# Fitting an antibody to an ATP-cone protein

A lysine on a short loop, flanked by another lysine and an aspartate, marks this site on an ATP-cone domain-containing protein from the Patescibacteria group. The binder is an antibody Fv with a heavy and a light chain.

Target: MYKVEKKDGTLEDFDRGKIINGAARAGASPEEAEKIADAIETWLPTAAKDNVVNSMVIRTKGLEVFRSLNPEAAAKFESYKKPEA

Starting design: VH: DVQLQESGPSLVKPSQTLSLTCSVTGDSIRDGSRSWIRKFPGNRLEYMGFVNFEGESYYNPSLKSRISITRDTSKNQYYLDLNSVTTEDTATYYCANRMLRYWGQGTLVTVSA VL: DIVLTQSPATLSVTPGNSVSLSCRASQSVSDKLHWYQQKSHESPRLLIKYASERESGIPSRFSGSGSGTDFTLSINSVETEDFGMYFCQQGRSSPLTFGGGTKLEIK

The two are predicted to dock like this:
Amino acid sequence: MYKVEKKDGTLEDFDRGKIINGAARAGASPEEAEKIADAIETWLPTAAKDNVVNSMVIRTKGLEVFRSLNPEAAAKFESYKKPEA
Amino acid sequence: DVQLQESGPSLVKPSQTLSLTCSVTGDSIRDGSRSWIRKFPGNRLEYMGFVNFEGESYYNPSLKSRISITRDTSKNQYYLDLNSVTTEDTATYYCANRMLRYWGQGTLVTVSA
Amino acid sequence: DIVLTQSPATLSVTPGNSVSLSCRASQSVSDKLHWYQQKSHESPRLLIKYASERESGIPSRFSGSGSGTDFTLSINSVETEDFGMYFCQQGRSSPLTFGGGTKLEIK
Repeated sequence: MYKVEKKDGTLEDFDRGKIINGAARAGASPEEAEKIADAIETWLPTAAKDNVVNSMVIRTKGLEVFRSLNPEAAAKFESYKKPEA
Repeated sequence: DVQLQESGPSLVKPSQTLSLTCSVTGDSIRDGSRSWIRKFPGNRLEYMGFVNFEGESYYNPSLKSRISITRDTSKNQYYLDLNSVTTEDTATYYCANRMLRYWGQGTLVTVSA
Repeated sequence: DIVLTQSPATLSVTPGNSVSLSCRASQSVSDKLHWYQQKSHESPRLLIKYASERESGIPSRFSGSGSGTDFTLSINSVETEDFGMYFCQQGRSSPLTFGGGTKLEIK
């Protein structure tokens, strides 16, 4: 089970649903949102140390995939200035 | 593989600033929280604070405004400054990374006139 | 701050016997309770994370249980290398806090 380190030092379980919901809010299609989540999940084993990855690294990877699929929606997603970045 | 090592003076005079460095190898301090913990004589452990993966610091309120934790990601080092020390700050100081899984060997700092 | 109370303060045991160490939190920490061992002249060593998950490389004679406010570290058939200090630590709420420790010593 992968954990995500948040800015305040807390750990949360990795939740692909949060990725899908965030992409959809920014205008990604359901297919695009699933592809972003799949790409992040496939990449997690290479990025995590002791099954932990920080939220900024996940966001950076997600944006990379998002830009390749839907640049306009990715730009909208990137404009969200959340502490979870 | 991951190693942390504390360095700094072992003797500090009252009212001065205690300054320590944690050097990290085998892991990037950019990837997660990095902590300072101390152990007093008598085996009491105190979590002092941490710097997160964005460089923001969070401190134990018991240390009030005396503490500063900072980092230099280009050197893969992070730092502890503890101001206005007294003999009650005599302790073994440890650096540790996320979830306190990896700890340095610890360095004893004695505060004495 | 969440206060962690460990009992007993000292536990004397003959090698081969089993022991249980208690950690009680002043308020719920869910499963965010971790156990450390510290032998003389060594750094703390993580034994159990998230109340019951044994850290890699830790012998199976160590086990943890509990949730919320009451937690137990069990050592089945204590060995001579097990003597030392044991600390619980909560990771639920800032600031992170440690219990006062239990000293495990030879009887």

Numbering is sequential along each chain and follows no antibody scheme. All structures and binding effects here are computed, not measured. Each step edits the reference, meaning the best design so far.

## Step 1: heavy E54→V

Problem. Heavy E54 lies in CDR-H2. Its contacts are unknown because the starting design cannot be placed reliably on the target. Is the E54→V variant predicted to bind more strongly or more weakly?

Solution. More strongly, and it becomes the reference. Heavy V54 rests against target K7 and M56. Valine probably suits methionine and the hydrocarbon stem of lysine better than a charged glutamate does.

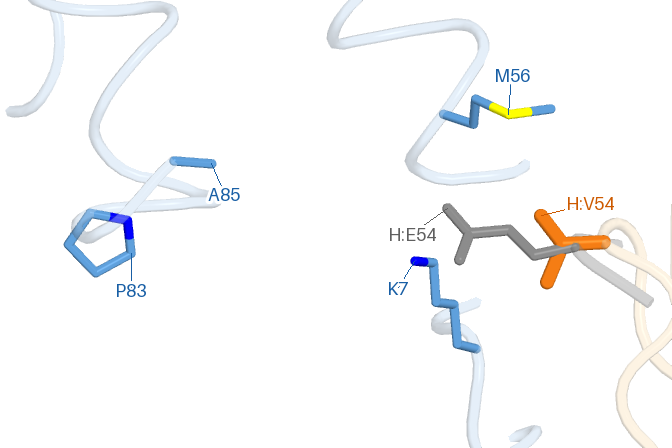
Heavy E54→V, with the old side chain gray, the new one orange and target K7, M56, P83 and A85 blue. Here and below, any dashes link polar atoms that lie close in one sampled model; only those that persist from model to model count as bonds in the text.

## Step 2: heavy N52→Y + Y102→L

Problem. Heavy N52 in CDR-H2 hydrogen-bonds to the backbone of target K7, while heavy Y102 in CDR-H3 grazes target D50. Would N52→Y + Y102→L improve the binder?

Solution. Probably not; it looks far worse, and the reference stays. No reliable complex emerges. Tyrosine may be too large to reproduce the asparagine's backbone bond, though either edit could be responsible.

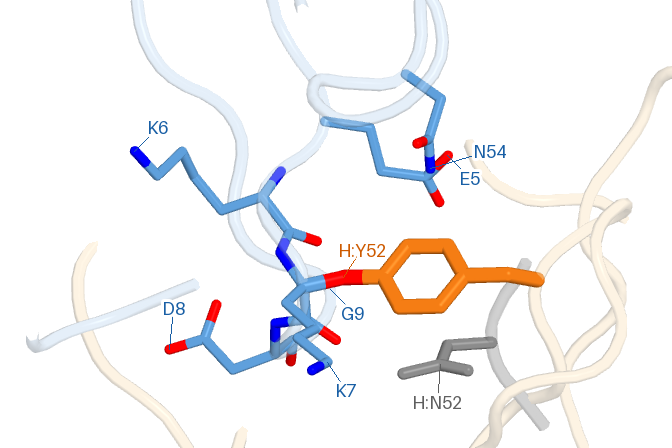
Heavy N52→Y beside target E5 through G9 and N54.

## Step 3: heavy S33→T

Problem. Heavy S33 in CDR-H1 hydrogen-bonds to target E5 through both backbone and side chain. Would you expect S33→T to loosen the binder's hold?

Solution. Yes, the predicted hold loosens, and the edit is dropped. The binder's placement becomes uncertain. Threonine keeps a hydroxyl, so its extra methyl group may be crowding a tight spot.

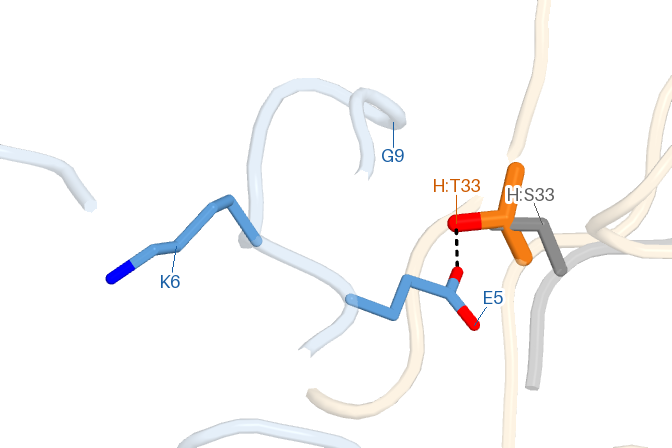
Heavy S33→T with target E5, K6 and G9.

## Step 4: heavy N52→K

Problem. Heavy N52 bonds to the target K7 backbone through a short, neutral amide. Gain, loss or no change from N52→K?

Solution. A predicted loss, so asparagine stays. There is no dependable structure to inspect, but lysine probably overshoots the backbone partner and brings positive charge near target K6 and K7.

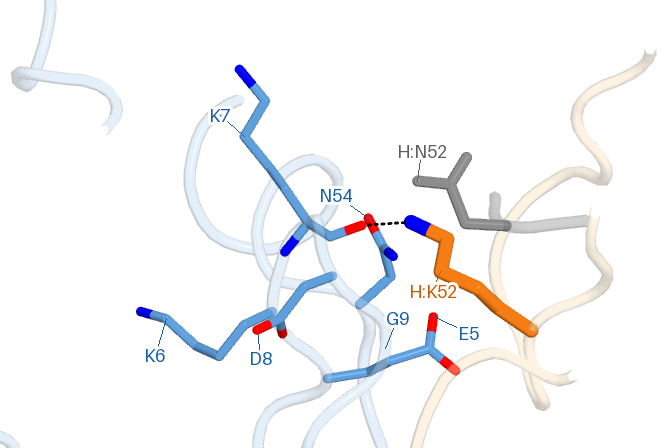
Heavy N52→K beside target E5 through G9 and N54.

## Step 5: heavy S33→E

Problem. Glutamate replaces heavy S33, the hydrogen-bonding partner of target E5. Which better describes the S33→E variant, a stronger binder than the reference or a weaker one?

Solution. A far weaker one by prediction, and it is set aside. No convincing binding mode remains. A longer, acidic side chain would plausibly both crowd and repel target E5.

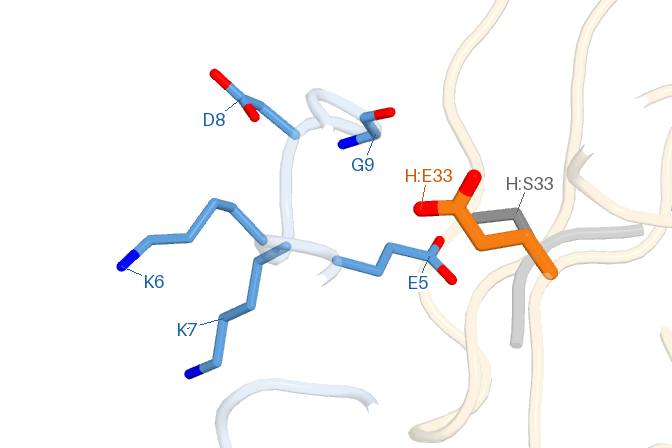
Heavy S33→E, laid onto the reference's pose, with target E5 through G9.

## Step 6: heavy S33→T + E56→K

Problem. Heavy S33 bonds to target E5, and heavy E56 in CDR-H2 only brushes target K7. Would S33→T + E56→K make the binder better?

Solution. Probably not; it looks far worse, and neither edit is kept. The complex is again uncertain. The drop exceeds that of S33→T alone, suggesting an added cost from placing lysine near the like-charged target K7.

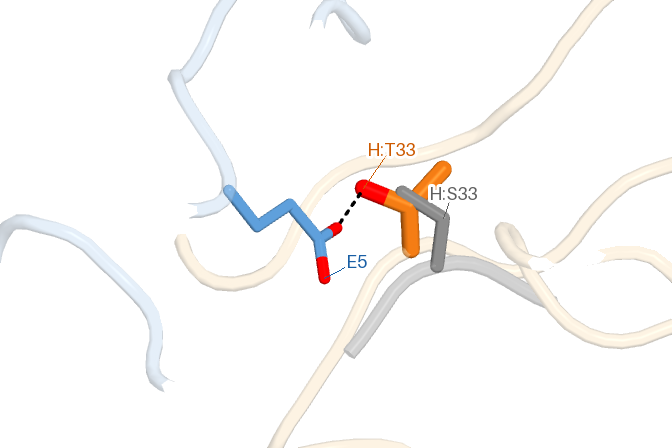
Heavy S33→T next to target E5.

## Step 7: heavy F53→L + V54→S

Problem. In CDR-H2, heavy F53 nestles among target E5, K6, K7, N54 and M56, while heavy V54 meets target K7 and M56. Should F53→L + V54→S loosen the hold?

Solution. Yes, the modelled hold loosens greatly, and the reference stands. The new contacts cannot be assigned. Losing the flat ring and making its neighbor polar probably erodes a shared nonpolar patch, though each edit's part is unknown.

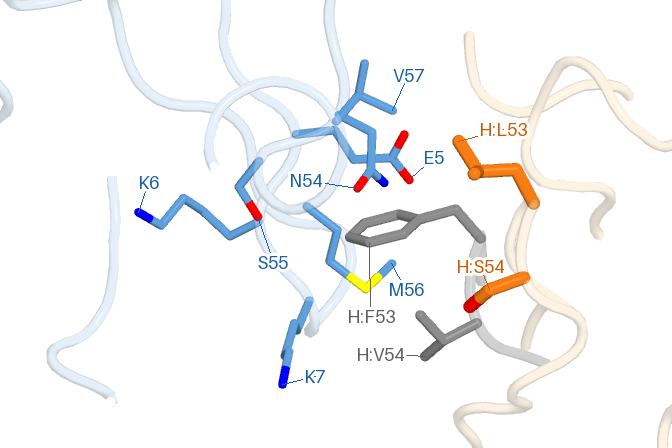
Heavy F53→L + V54→S with target E5 through K7 and N54 through V57.

## Step 8: heavy F53→W

Problem. The ring of heavy F53 spans target E5 through K7, N54 and M56. Gain, loss or no change from F53→W?

Solution. A large computed loss, so phenylalanine remains. The variant finds no trustworthy placement. Aromatic character alone seems insufficient, and tryptophan may simply be too big.

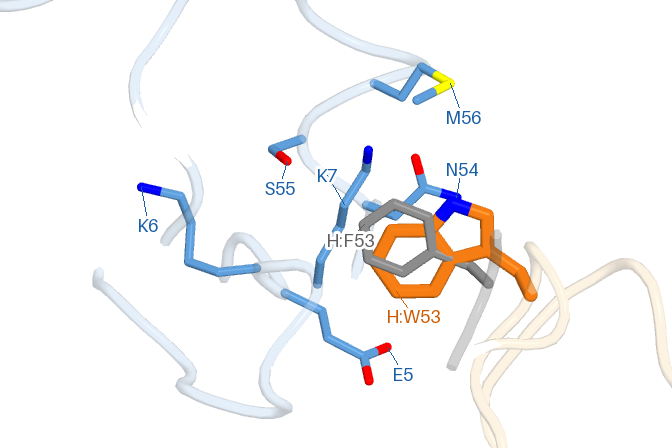
Heavy F53→W among target E5 through K7 and N54 through M56.

## Step 9: heavy M99→I + R101→K

Problem. In CDR-H3, heavy M99 touches target L11, and heavy R101 lies against target D50 in a salt bridge. Is the M99→I + R101→K variant a stronger binder or a weaker one?

Solution. A far stronger one in the prediction, and both edits enter the reference. Heavy I99 now contacts target D50, and heavy K101 keeps the salt bridge. Nearby, heavy R98 trades its salt bridge with target E5 and contact with V52 for a hydrogen bond to the target G9 backbone and contact with L11.

The loop seems to seat better, even though light E55 approaches the like-charged target D50. Neither edit can be credited alone.

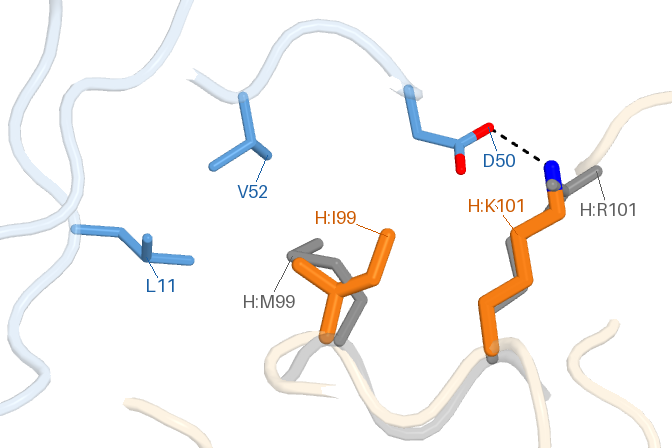
Heavy M99→I + R101→K with target L11, D50 and V52.

## Step 10: heavy R30→T + I99→F

Problem. Heavy R30 in CDR-H1 skims target N54, and heavy I99 leans on target D50. Would R30→T + I99→F improve the binder?

Solution. Probably not; it looks far worse and is discarded. Heavy T30 still skims target N54, but heavy F99 shifts to target L11 and V52. Heavy R98 returns to its earlier contacts, losing the bond to target G9, and heavy K101 sits less snugly against target D50. The bulky ring probably undoes the step 9 arrangement, although it is not tested alone.

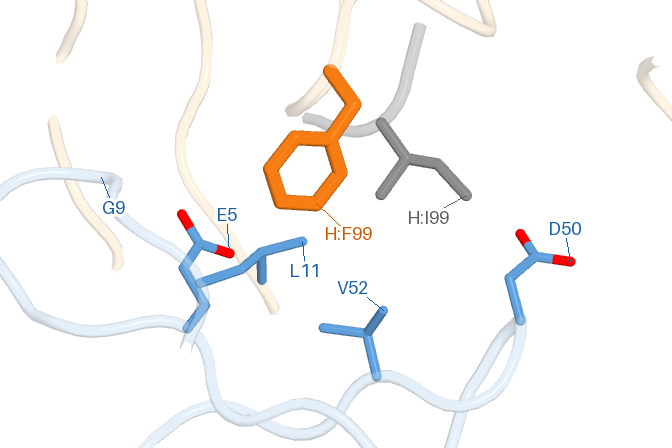
Heavy I99→F with target E5, G9, L11, D50 and V52.

## Step 11: heavy R30→K + R98→V

Problem. Heavy R30 scarcely reaches target N54. Heavy R98 lies along target E5 and L11 and bonds to the G9 backbone. Would you expect R30→K + R98→V to loosen the hold?

Solution. Yes, it is predicted to loosen, and both arginines stay. Heavy K30 remains marginal, while heavy V98 reaches only target E5. Valine's short side chain cannot donate a hydrogen bond, making it the likelier cause.

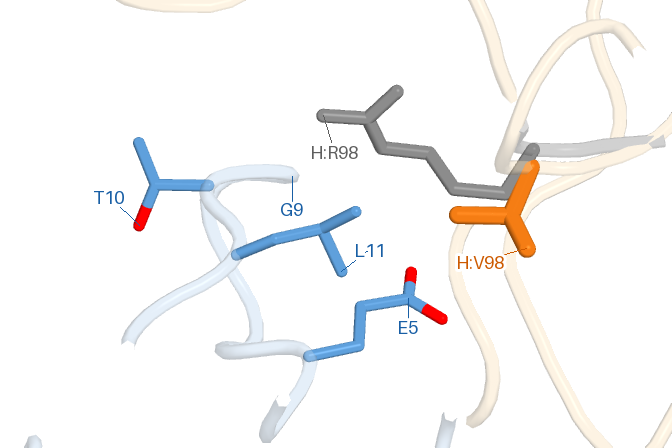
Heavy R98→V with target E5, G9, T10 and L11.

## Step 12: heavy S33→G

Problem. Heavy S33 engages target E5 with both its hydroxyl and its backbone. Gain, loss or no change from S33→G?

Solution. A predicted gain, carried into the reference. Heavy G33 keeps the backbone bond to target E5, so the hydroxyl appears dispensable. Since threonine and glutamate both do worse than serine, this position probably rewards a small residue that lets the backbone approach closely.

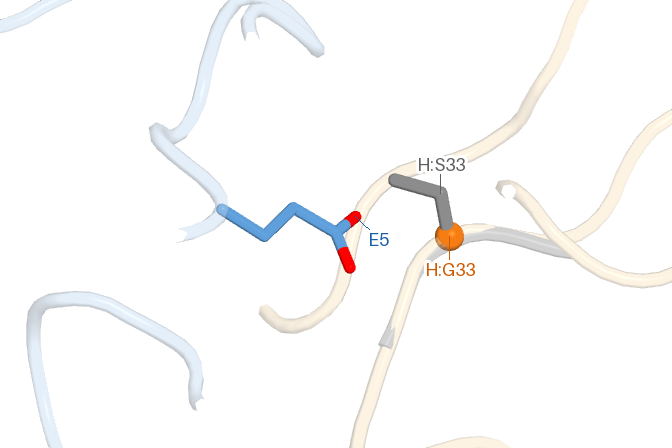
Heavy S33→G next to target E5.

## Step 13: heavy R34→W

Problem. Heavy R34 in CDR-H1 has no lasting contact with the target. Does R34→W give a stronger binder than the reference or a weaker one?

Solution. A far weaker one, as modelled, so arginine is retained. Heavy W34 makes no steady contact either, but heavy D31 loses its salt bridge with target K49. The arginine may support the shape of CDR-H1 from behind.

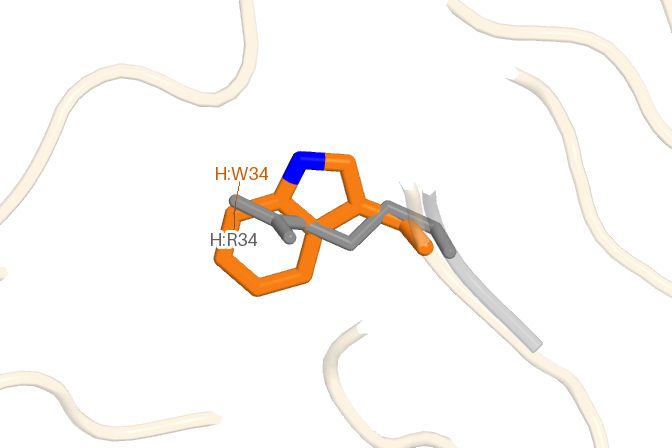
Heavy R34→W, with no target residue near enough to draw.

## Step 14: heavy F53→W

Problem. Heavy F53 still contacts target E5 through K7, N54 and M56, but CDR-H1 and CDR-H3 have changed since step 8. Would F53→W improve this reference?

Solution. Probably not; it again looks far worse and is dropped. Heavy W53 keeps the other partners, but both it and heavy V54 lose target M56. Light K32 also nears the like-charged target K3. The larger ring seems to push CDR-H2 off the methionine.

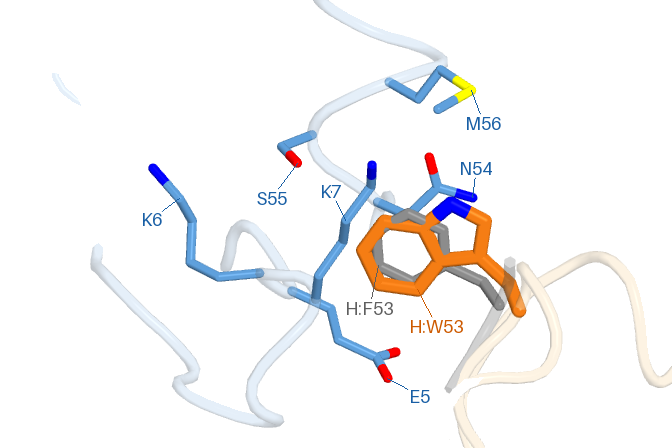
Heavy F53→W with target E5 through K7 and N54 through M56.

## Step 15: light G91→S + P95→I

Problem. Light G91 and P95 lie in CDR-L3, and neither touches the target consistently. Would you expect G91→S + P95→I to loosen the hold?

Solution. No, the predicted hold tightens, and the pair joins the reference. Neither new residue makes a steady contact. However, light K32 now hydrogen-bonds to the backbone of target L11, and light S94 to that of target D8. Heavy R98 slips off target L11, and heavy I99 off target D50.

Replacing glycine and proline changes the shapes a loop can adopt, which may position the light chain better. The two edits' shares cannot be separated.

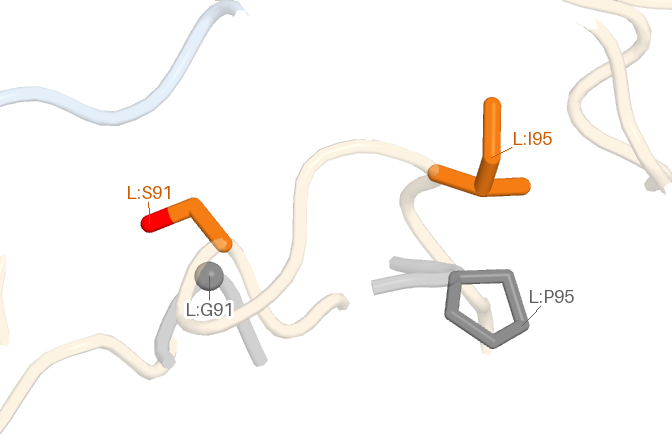
Light G91→S + P95→I, with no target residue near enough to draw.

## The resulting design

The step 15 variant is the best overall, carrying heavy S33→G + E54→V + M99→I + R101→K and light G91→S + P95→I. It is predicted to bind far better than the start, with a confidently modelled interface.

Final design: VH: DVQLQESGPSLVKPSQTLSLTCSVTGDSIRDGGRSWIRKFPGNRLEYMGFVNFVGESYYNPSLKSRISITRDTSKNQYYLDLNSVTTEDTATYYCANRILKYWGQGTLVTVSA VL: DIVLTQSPATLSVTPGNSVSLSCRASQSVSDKLHWYQQKSHESPRLLIKYASERESGIPSRFSGSGSGTDFTLSINSVETEDFGMYFCQQSRSSILTFGGGTKLEIK

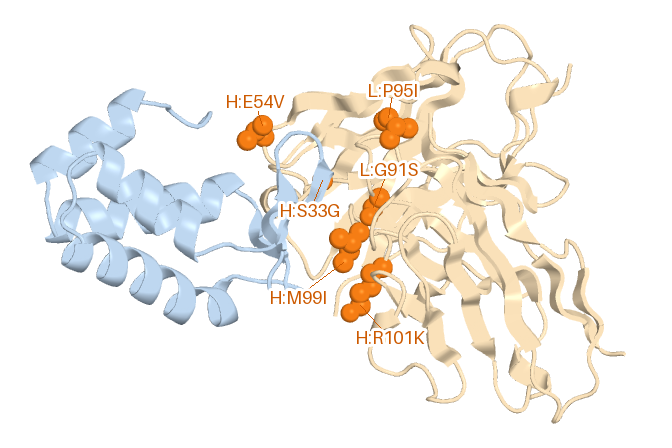
The final complex, with the target pale blue, the binder pale orange and side chains that differ from the start as orange spheres.

## What this target wants

The predictions favor close nonpolar packing around target K7 and M56, supplied by phenylalanine at heavy 53 and valine at heavy 54. They also favor hydrogen bonds to the target's backbone: heavy N52 to K7, light S94 to D8, heavy R98 to G9 and light K32 to L11. Glycine does best among the residues tried at heavy 33, facing target E5.

Opposite charges complete the modelled interface, with heavy D27 and D31 meeting target K49, and heavy K101, favored together with heavy I99, meeting target D50.

The predictions argue against larger residues at heavy 33 and 52 and tryptophan at heavy 53. Paired edits also cast doubt on lysine at heavy 56, a short side chain at heavy 98 and a ring at heavy 99. Positions without steady contacts matter too, as the favored design keeps heavy R34 and combines light S91 with I95.